Side-chain substitutions in a nanobody directed at Q9FT69

The target was the protein with UniProt accession Q9FT69, represented by this sequence, which may cover only one domain: LSTWVAHKDCLVLAATGSGKSLCFQIPALLTGKVVVVISPLISLMHDQCLKLSRHKVSACFLGSGQLDNCIEEKAMQGMYQIIYVCPETVVRLIKPLQKLAKTHGIALFAIDEAHCVSKWGHDFRPHYRKLSVLRENFCASNLEFLEYDVPIMALTATATVNVQEDILESLHLSKET

The starting nanobody (VHH) had the sequence: QLQLVETGGGLVKPGGSLRLSCVVSGFTFSSYSMAWVRQAPGKELEWVSNLNPSGGYIYYKDSVKGRFTISTDNAKNTLYLQMSSLKPEDTAVYYCARYSQDWARYFYDYWGQGTQVTVSS

Computed backbone of the complex, before any changes:
């Protein structure tokens, strides 16, 4: 959380079930700004939305498995504190997300299961390698209304040193100070 | 008045089949998306499958895809889950749930009491 307050990227290495999802949920609650979470599977996104609904946190997911075509429009209008999105969908939504950042603010992008970016990891997902566009499209040098780059938080339960380095390089993340 | 009642659970051997039913009352069944959600002993709730009111969009958790089929009979206000090729890991209490139309506050707003499915030799 201190890295997020300093507006810097970070890589979170935390065991499954250790509460690593709180790392991106708390910023949404504290700031009132939107947190966008990239996740690899519809079942994971759906389970997280179910969990957050039990705690009265407004959340949605976008992409395959979403039954209501209106949810995407409502999400881009700022109706949800936490938006889960699959990698291919977030790439498609870059321009609407820039508008959302202008109108409501985006506190951070959380890339859950970040090891999926690495061909050397256990769960390689090719669309994860395209997520470097988040840094490119949400930096203060490219968007006049941003005072700071939107932080990118990468999260994974397990990653070897090689996978960690691949995550940092592929996602164009700044190293934590 | 609003009720969701699951039936059709039971004990079945691996490889067997069951059909779960969820009979709905107290709302216009054809206006709401519905889901099956399960909870194995000591585990968190887990989404299994969903469909929209028209039946045009149907999705499954990867681990049940090809083995489970969700469907509806609007004349009977009933949601079904046809389960085949059952495995011990499918053992859980199965709930039907209705998606909320209040997007900002609730993901599901009504649940059944659940029906137990046990897959064991």
């Amino acid at each position: 959380l201190s890295t997020w307050v300093a507006h810097k990227d970070c890589l979170v290495l935390a065991a499954t079930g250790s509460g690593k999802s709180l790392c991106f949920q708390i910023p949404a609650l504290l700031t009132g700004k939107v947190v966008v979470v990239i996740s690899p599977l519809i079942s994971l996104m759906h389970d997280q939305c179910l969990k957050l609904s039990r705690h009265k946190v407004s959340a949605c997911f976008l992409g395959s498995g979403q039954l209501d075509n209106c949810i995407e429009e409502k999400a881009m209008q700022g109706m949800y504190q936490i938006i889960y999105v699959c990698p291919e969908t977030v790439v498609r939504l870059i321009k609407p997300l820039q508008k959302l950042a202008k109108t409501h603010g985006i506190a951070l992008f959380a890339i859950d299961e970040a090891h999926c970016v690495s061909k050397w990891g256990h769960d390689f997902r090719p669309h994860y390698r395209k997520l470097s566009v988040l840094r490119e499209n949400f930096c203060a040098s490219n968007l006049e209304f941003l005072e700071y780059d939107v932080p990118i938080m990468a999260l994974t339960a397990t990653a070897t040193v090689n996978v960690q380095e691949d995550i940092l390089e592929s996602l164009h993340l700044s190293k934590e100070t | 008045q609003l009720q969701l009642v699951e039936t059709g659970g039971g004990l079945v051997k691996p490889g067997g089949s069951l059909r779960l039913s969820c009979v709905v009352s107290g709302f216009t069944f054809s206006s709401y998306s519905m889901a099956w959600v399960r909870q194995a002993p000591g585990k968190e709730l887990e989404w299994v499958s969903n469909l929209n009111p028209s039946g045009g969009y149907i999705y499954y958790k990867d681990s049940v895809k090809g083995r489970f089929t969700i469907s509806t009979d609007n004349a009977k206000n009933t949601l079904y889950l046809q389960m085949s090729s059952l495995k011990p890991e499918d053992t859980a209490v199965y709930y039907c749930a209705r998606y909320s139309q209040d997007w900002a506050r609730y993901f599901y707003d009504y649940w059944g009491q659940g029906t137990q499915v046990t897959v064991s030799s």

The site on the target included a helical stretch bearing I42, S43, H46, D47, C49, L50, S53 and R54, a strand bearing C60 and F61, and a loop running from S64 to D68. Helical residues I71 and K74 and loop residues M79 and Y80 also lined it. Residues are numbered sequentially along each chain, without an antibody numbering scheme. All structures and changes in binding were computed from models of the complex, and none was measured. Each step was made on the best design so far, called the parent sequence, and compared with it.

The first step changed N to I at position 52, in the binder's CDR2, and predicted binding was reduced. The substitution exchanged a small polar amide for a branched hydrocarbon. Neither the starting nanobody nor the variant could be placed reliably on the target, so no contacts were available to explain the result. N52 was retained.

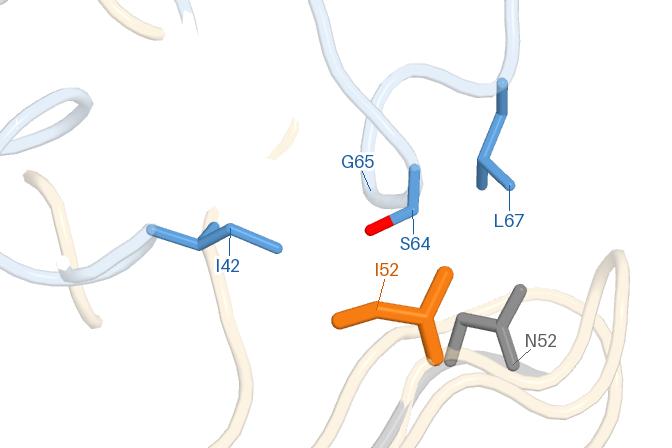
N to I at position 52, with the old binder laid onto the new pose, showing the old side chain in gray, the new one in orange and target residues I42, S64, G65 and L67 in blue. Each close-up shows one of several predicted models, with close polar atoms joined by dashes; the description keeps to bonds found in a majority of the models.

With Y to K at position 108, in CDR3, computed binding went down. A flexible, positively charged chain took the place of an aromatic ring, and the binder's position on the target remained uncertain, leaving the cause open. The starting design stayed as the parent sequence.

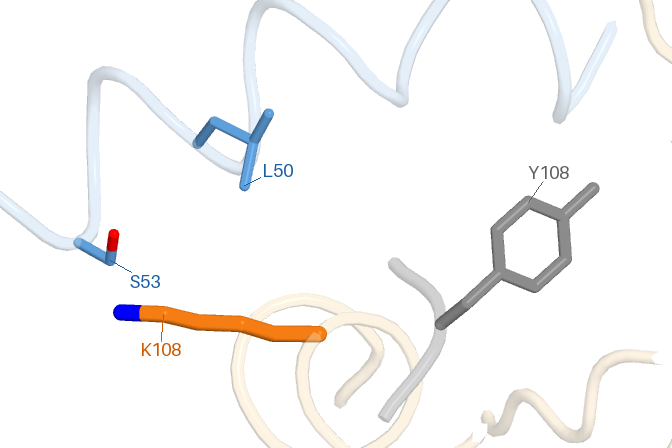
Y to K at position 108, with the old binder laid onto the new pose, beside target residues L50 and S53.

The next step changed Y to F at position 108, and predicted binding was improved. The nanobody now took up a defined position, with its F108 resting against H46 and L50 of the target helix. Phenylalanine is tyrosine without the hydroxyl, which suggested that this patch suited a plain nonpolar ring better than one with a polar group to bury. F108 was carried forward.

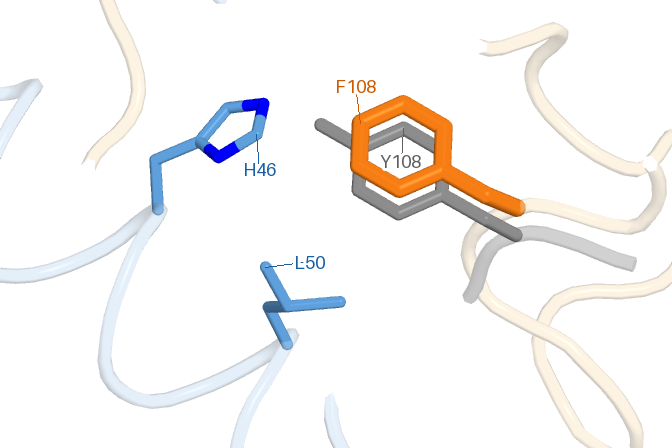
Y to F at position 108, with target residues H46 and L50.

A variant with S to V at position 33, in CDR1, came out behind in the prediction. Both side chains lay against target L67. Elsewhere, binder Y57 gained a contact with L67, while binder framework residue E46 came close to target D47. Repulsion between these two acids may have outweighed the added packing. The valine was not kept.

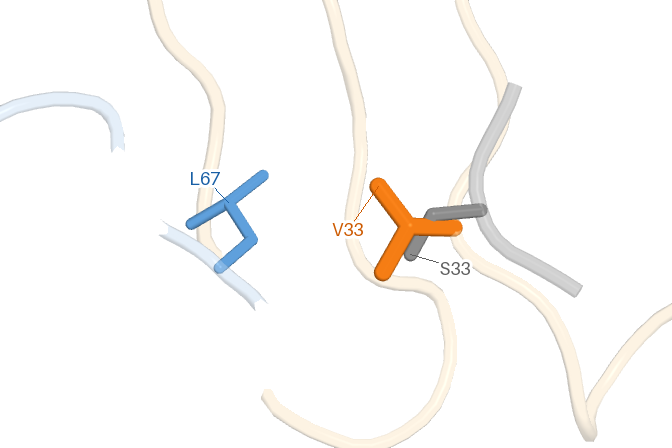
S to V at position 33, with target residue L67.

When Y was changed to R at position 99, in CDR3, the modelled interaction got far weaker. The tyrosine had both packed against target H46 and formed a hydrogen bond with it, whereas the arginine variant had no reliable placement. Arginine can donate hydrogen bonds, but its charged, flexible chain probably could not stand in for a rigid ring with a hydroxyl at its tip. Y99 stayed.

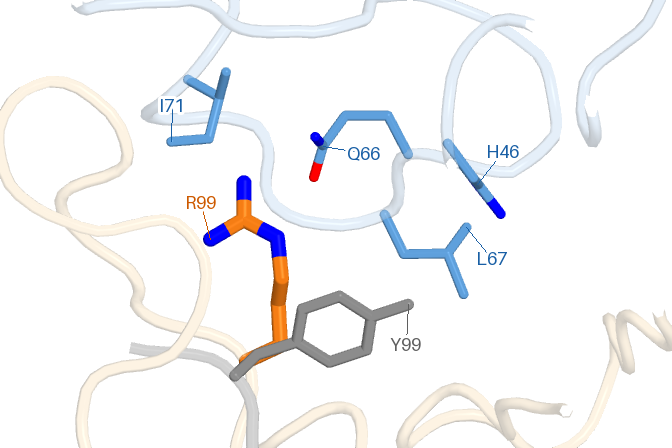
Y to R at position 99, with target residues H46, Q66, L67 and I71.

The following step combined S to H at position 33 with F to L at position 107, in CDR3, and predicted binding was essentially unchanged. Binder H33 kept the contact with target L67 and also reached D68. Binder L107 still touched target C49 and L50 and kept its backbone hydrogen bond to S53, but lacked the phenylalanine's contacts with H46 and F61. Binder A104 gained packing against target Y80, while binder N52 lost both its packing on target L67 and its hydrogen bond to that residue's backbone. Gains and losses may have cancelled, and neither substitution was adopted.

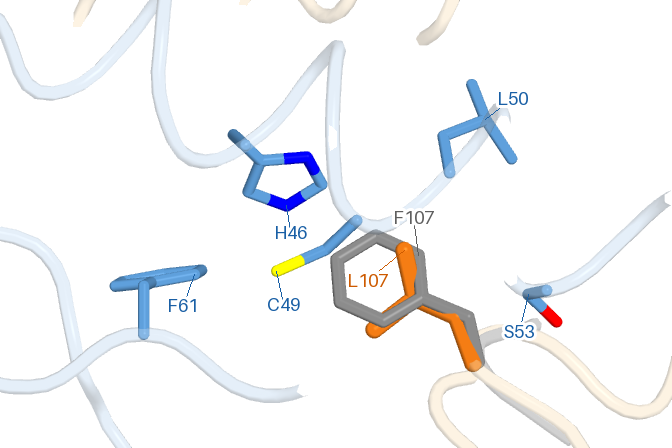
F to L at position 107, with target residues H46, C49, L50, S53 and F61.

S to N at position 33 was then paired with Q to K at position 101, in CDR3, and computed binding went up. The contacts did not explain why. Asparagine lay against target L67 as serine had, lysine only grazed target K74 as glutamine had, and binder N52 lost its hydrogen bond to the L67 backbone. Neither substitution could be credited alone, and both entered the parent sequence.

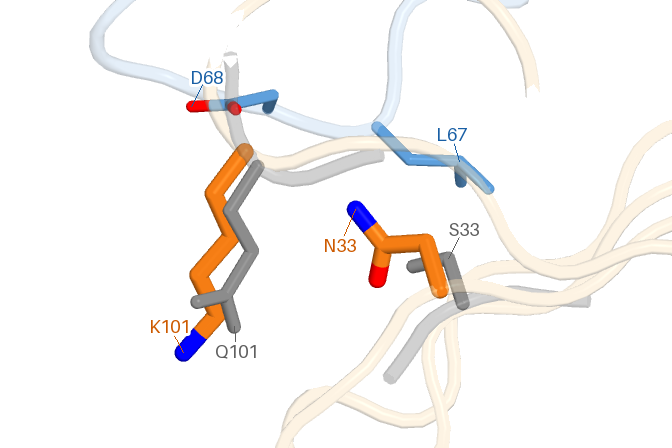
S to N at position 33 and Q to K at position 101, with target residues L67 and D68.

The variant with L to S at position 51, in CDR2, and K to Q at position 101 was expected to be a much weaker binder. Binder L51 and K101 had made only marginal contact, with target L67 and K74 respectively, yet the complex lost its defined arrangement. The leucine may have supported CDR2 from within the nanobody, although its role could not be separated from that of the lysine. Both were retained.

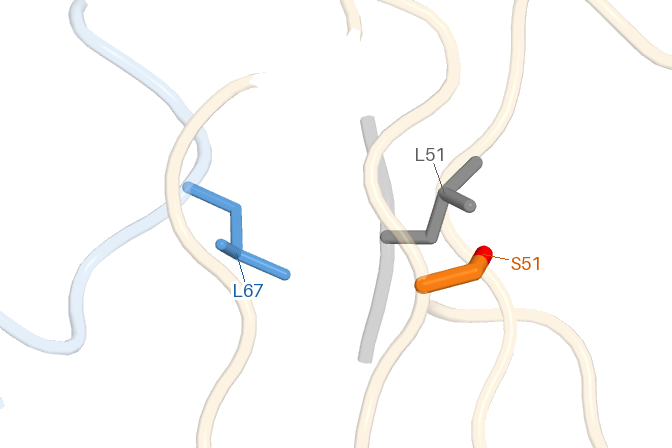
L to S at position 51, with target residue L67.

Changing N to E at position 33 together with K to Q at position 101 greatly reduced predicted binding. Binder N33 had rested on target L67, and the variant could no longer be positioned with confidence. It differed only at position 33 from the earlier parent sequence carrying S33 and Q101, which had a defined placement. Since serine, valine, histidine and asparagine had all allowed one, a negative charge seemed poorly tolerated here. The pair was discarded.

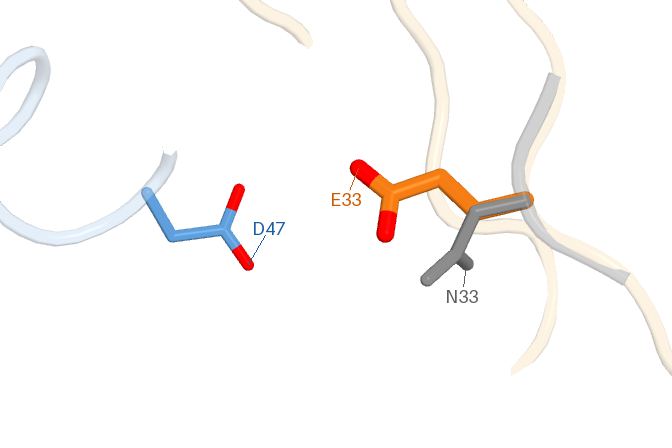
N to E at position 33, with the old binder laid onto the new pose and target residue D47 drawn.

After N to D at position 50, in CDR2, computed binding went down sharply. The asparagine had formed a hydrogen bond to the backbone of target G65 and packed against L67, while the aspartate variant gave no dependable model of the complex. Aspartate has nearly the same shape, but it is charged and cannot donate a hydrogen bond to a backbone carbonyl, so the neutral amide was probably what mattered. N50 was kept.

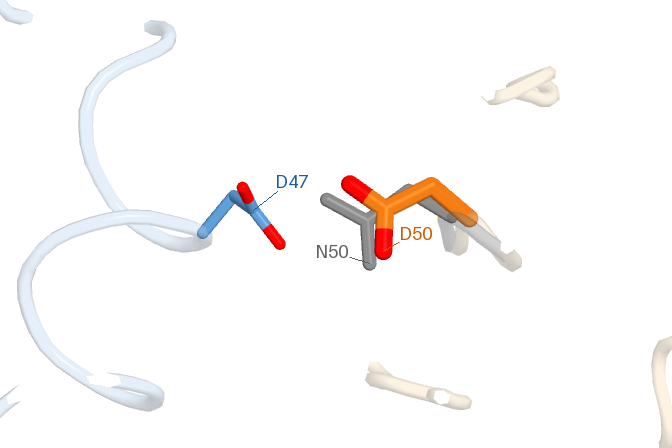
N to D at position 50, with the old binder laid onto the new pose and target residue D47 drawn.

A step combining K to Q at position 101 with F to W at position 108 came out far behind in the prediction. The phenylalanine had fitted against target H46 and L50, and the new variant had no well-defined position. The larger indole may have crowded the helix, but loss of the lysine could also have contributed. The parent sequence stood.

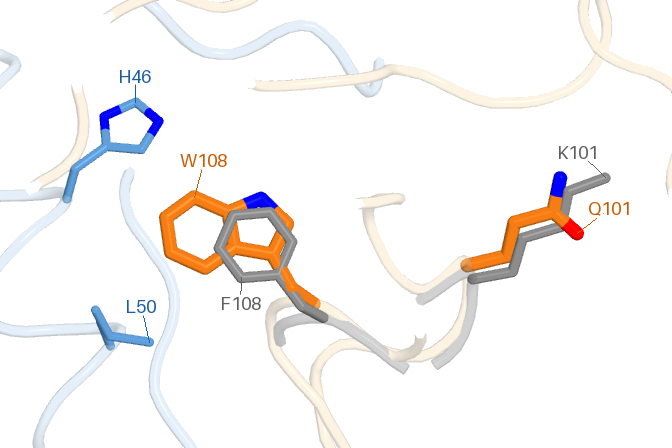
F to W at position 108 and K to Q at position 101, with target residues H46 and L50.

With Y to V at position 57, in CDR2, and F to E at position 107, the modelled interaction got much weaker. Binder Y57 had only brushed target L67, whereas F107 had lain among target H46, C49, L50 and F61. The variant could not be placed reliably. The cost of burying a carboxylate in that largely nonpolar patch was the likelier cause, though the substitutions were not tested separately. Neither was carried forward.

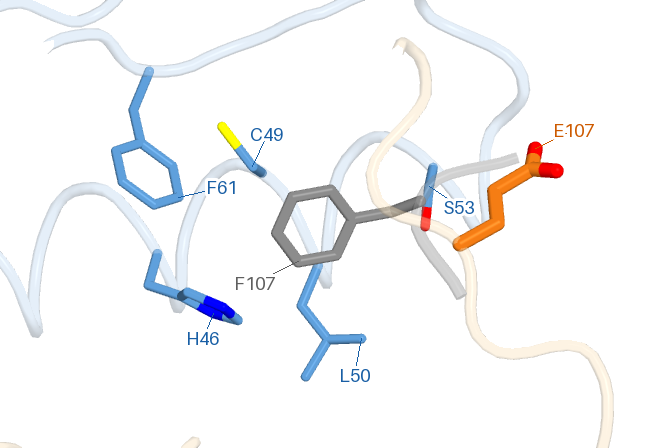
F to E at position 107, with target residues H46, C49, L50, S53 and F61.

A to T at position 104 and F to M at position 107, both in CDR3, together improved predicted binding. The alanine had scarcely reached target S58, M79 and Y80, while the larger threonine packed against M79 and Y80. Methionine preserved the phenylalanine's contacts with target H46, C49, L50 and F61 and the backbone hydrogen bond to S53, perhaps because its unbranched chain could extend where leucine had not. The backbone of binder K101 also gained a hydrogen bond to target K74. The benefit could not be assigned to either substitution alone, and both joined the parent sequence.

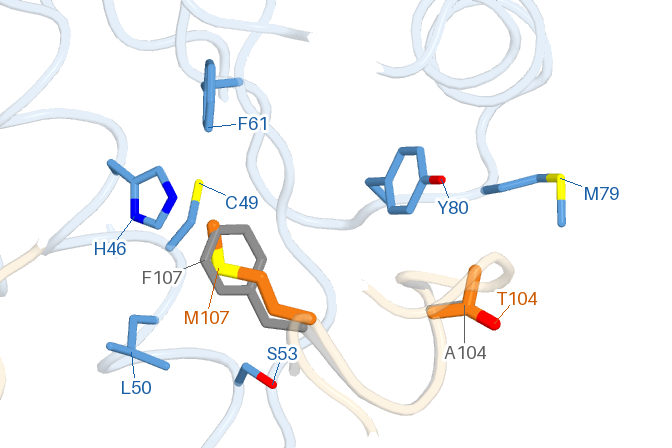
F to M at position 107 and A to T at position 104, with target residues H46, C49, L50, S53, F61, M79 and Y80.

Changing Y to N at position 59, in CDR2, probably reduced predicted binding. The tyrosine had lain against target G65 and L67, while the shorter asparagine made only glancing contact with I42, S64, G65 and L67. A broad ring appeared better suited to covering this loop, and Y59 was retained.

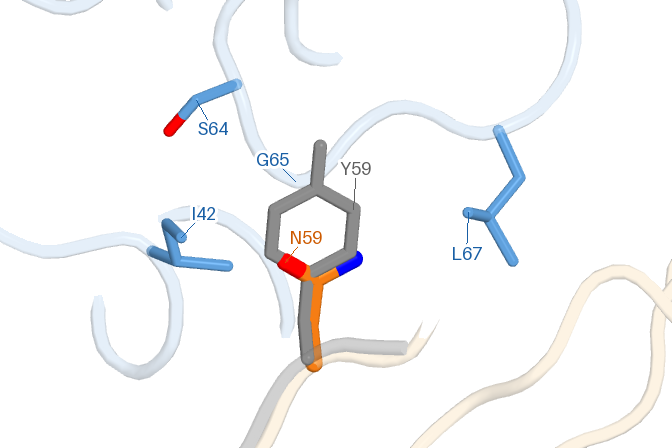
Y to N at position 59, with target residues I42, S64, G65 and L67.

The best design overall carried N33, K101, T104, M107 and F108. It came out far ahead of the start in the prediction, with an interface modelled at moderate confidence. Its sequence was: QLQLVETGGGLVKPGGSLRLSCVVSGFTFSSYNMAWVRQAPGKELEWVSNLNPSGGYIYYKDSVKGRFTISTDNAKNTLYLQMSSLKPEDTAVYYCARYSKDWTRYMFDYWGQGTQVTVSS

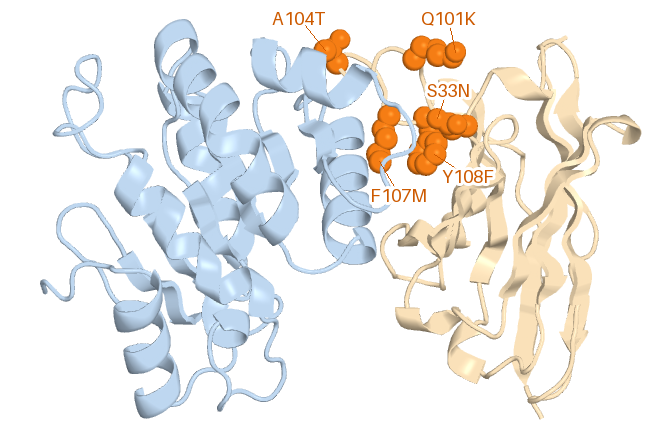
The whole final complex, with the target in pale blue, the binder in pale orange and the side chains that differ from the start as orange spheres.

Against the target helix around H46 and L50, the predictions favored uncharged, closely fitting binder side chains: phenylalanine at 108, methionine or phenylalanine at 107, and a hydrogen-bonding tyrosine at 99. Binder framework residues L45, W47 and W111 extended this nonpolar cover. Nearby, binder W103 lay against target C60, F61, Q66, I71 and Y80, although it was never varied, and binder T104 met M79 and Y80. At the target loop, the predictions favored neutral amides at binder positions 33 and 50, which in the final model formed hydrogen bonds to the backbone of L67 and G65 respectively, and probably an aromatic ring at 59. Lysine at 101 was favored, but only ever tested alongside other substitutions.

The predictions disfavored acids at binder positions 33 and 50, valine at 33, isoleucine at 52, arginine at 99, and lysine or tyrosine at 108. On the less direct evidence of paired substitutions, they also argued against serine at 51, glutamate at 107 and tryptophan at 108.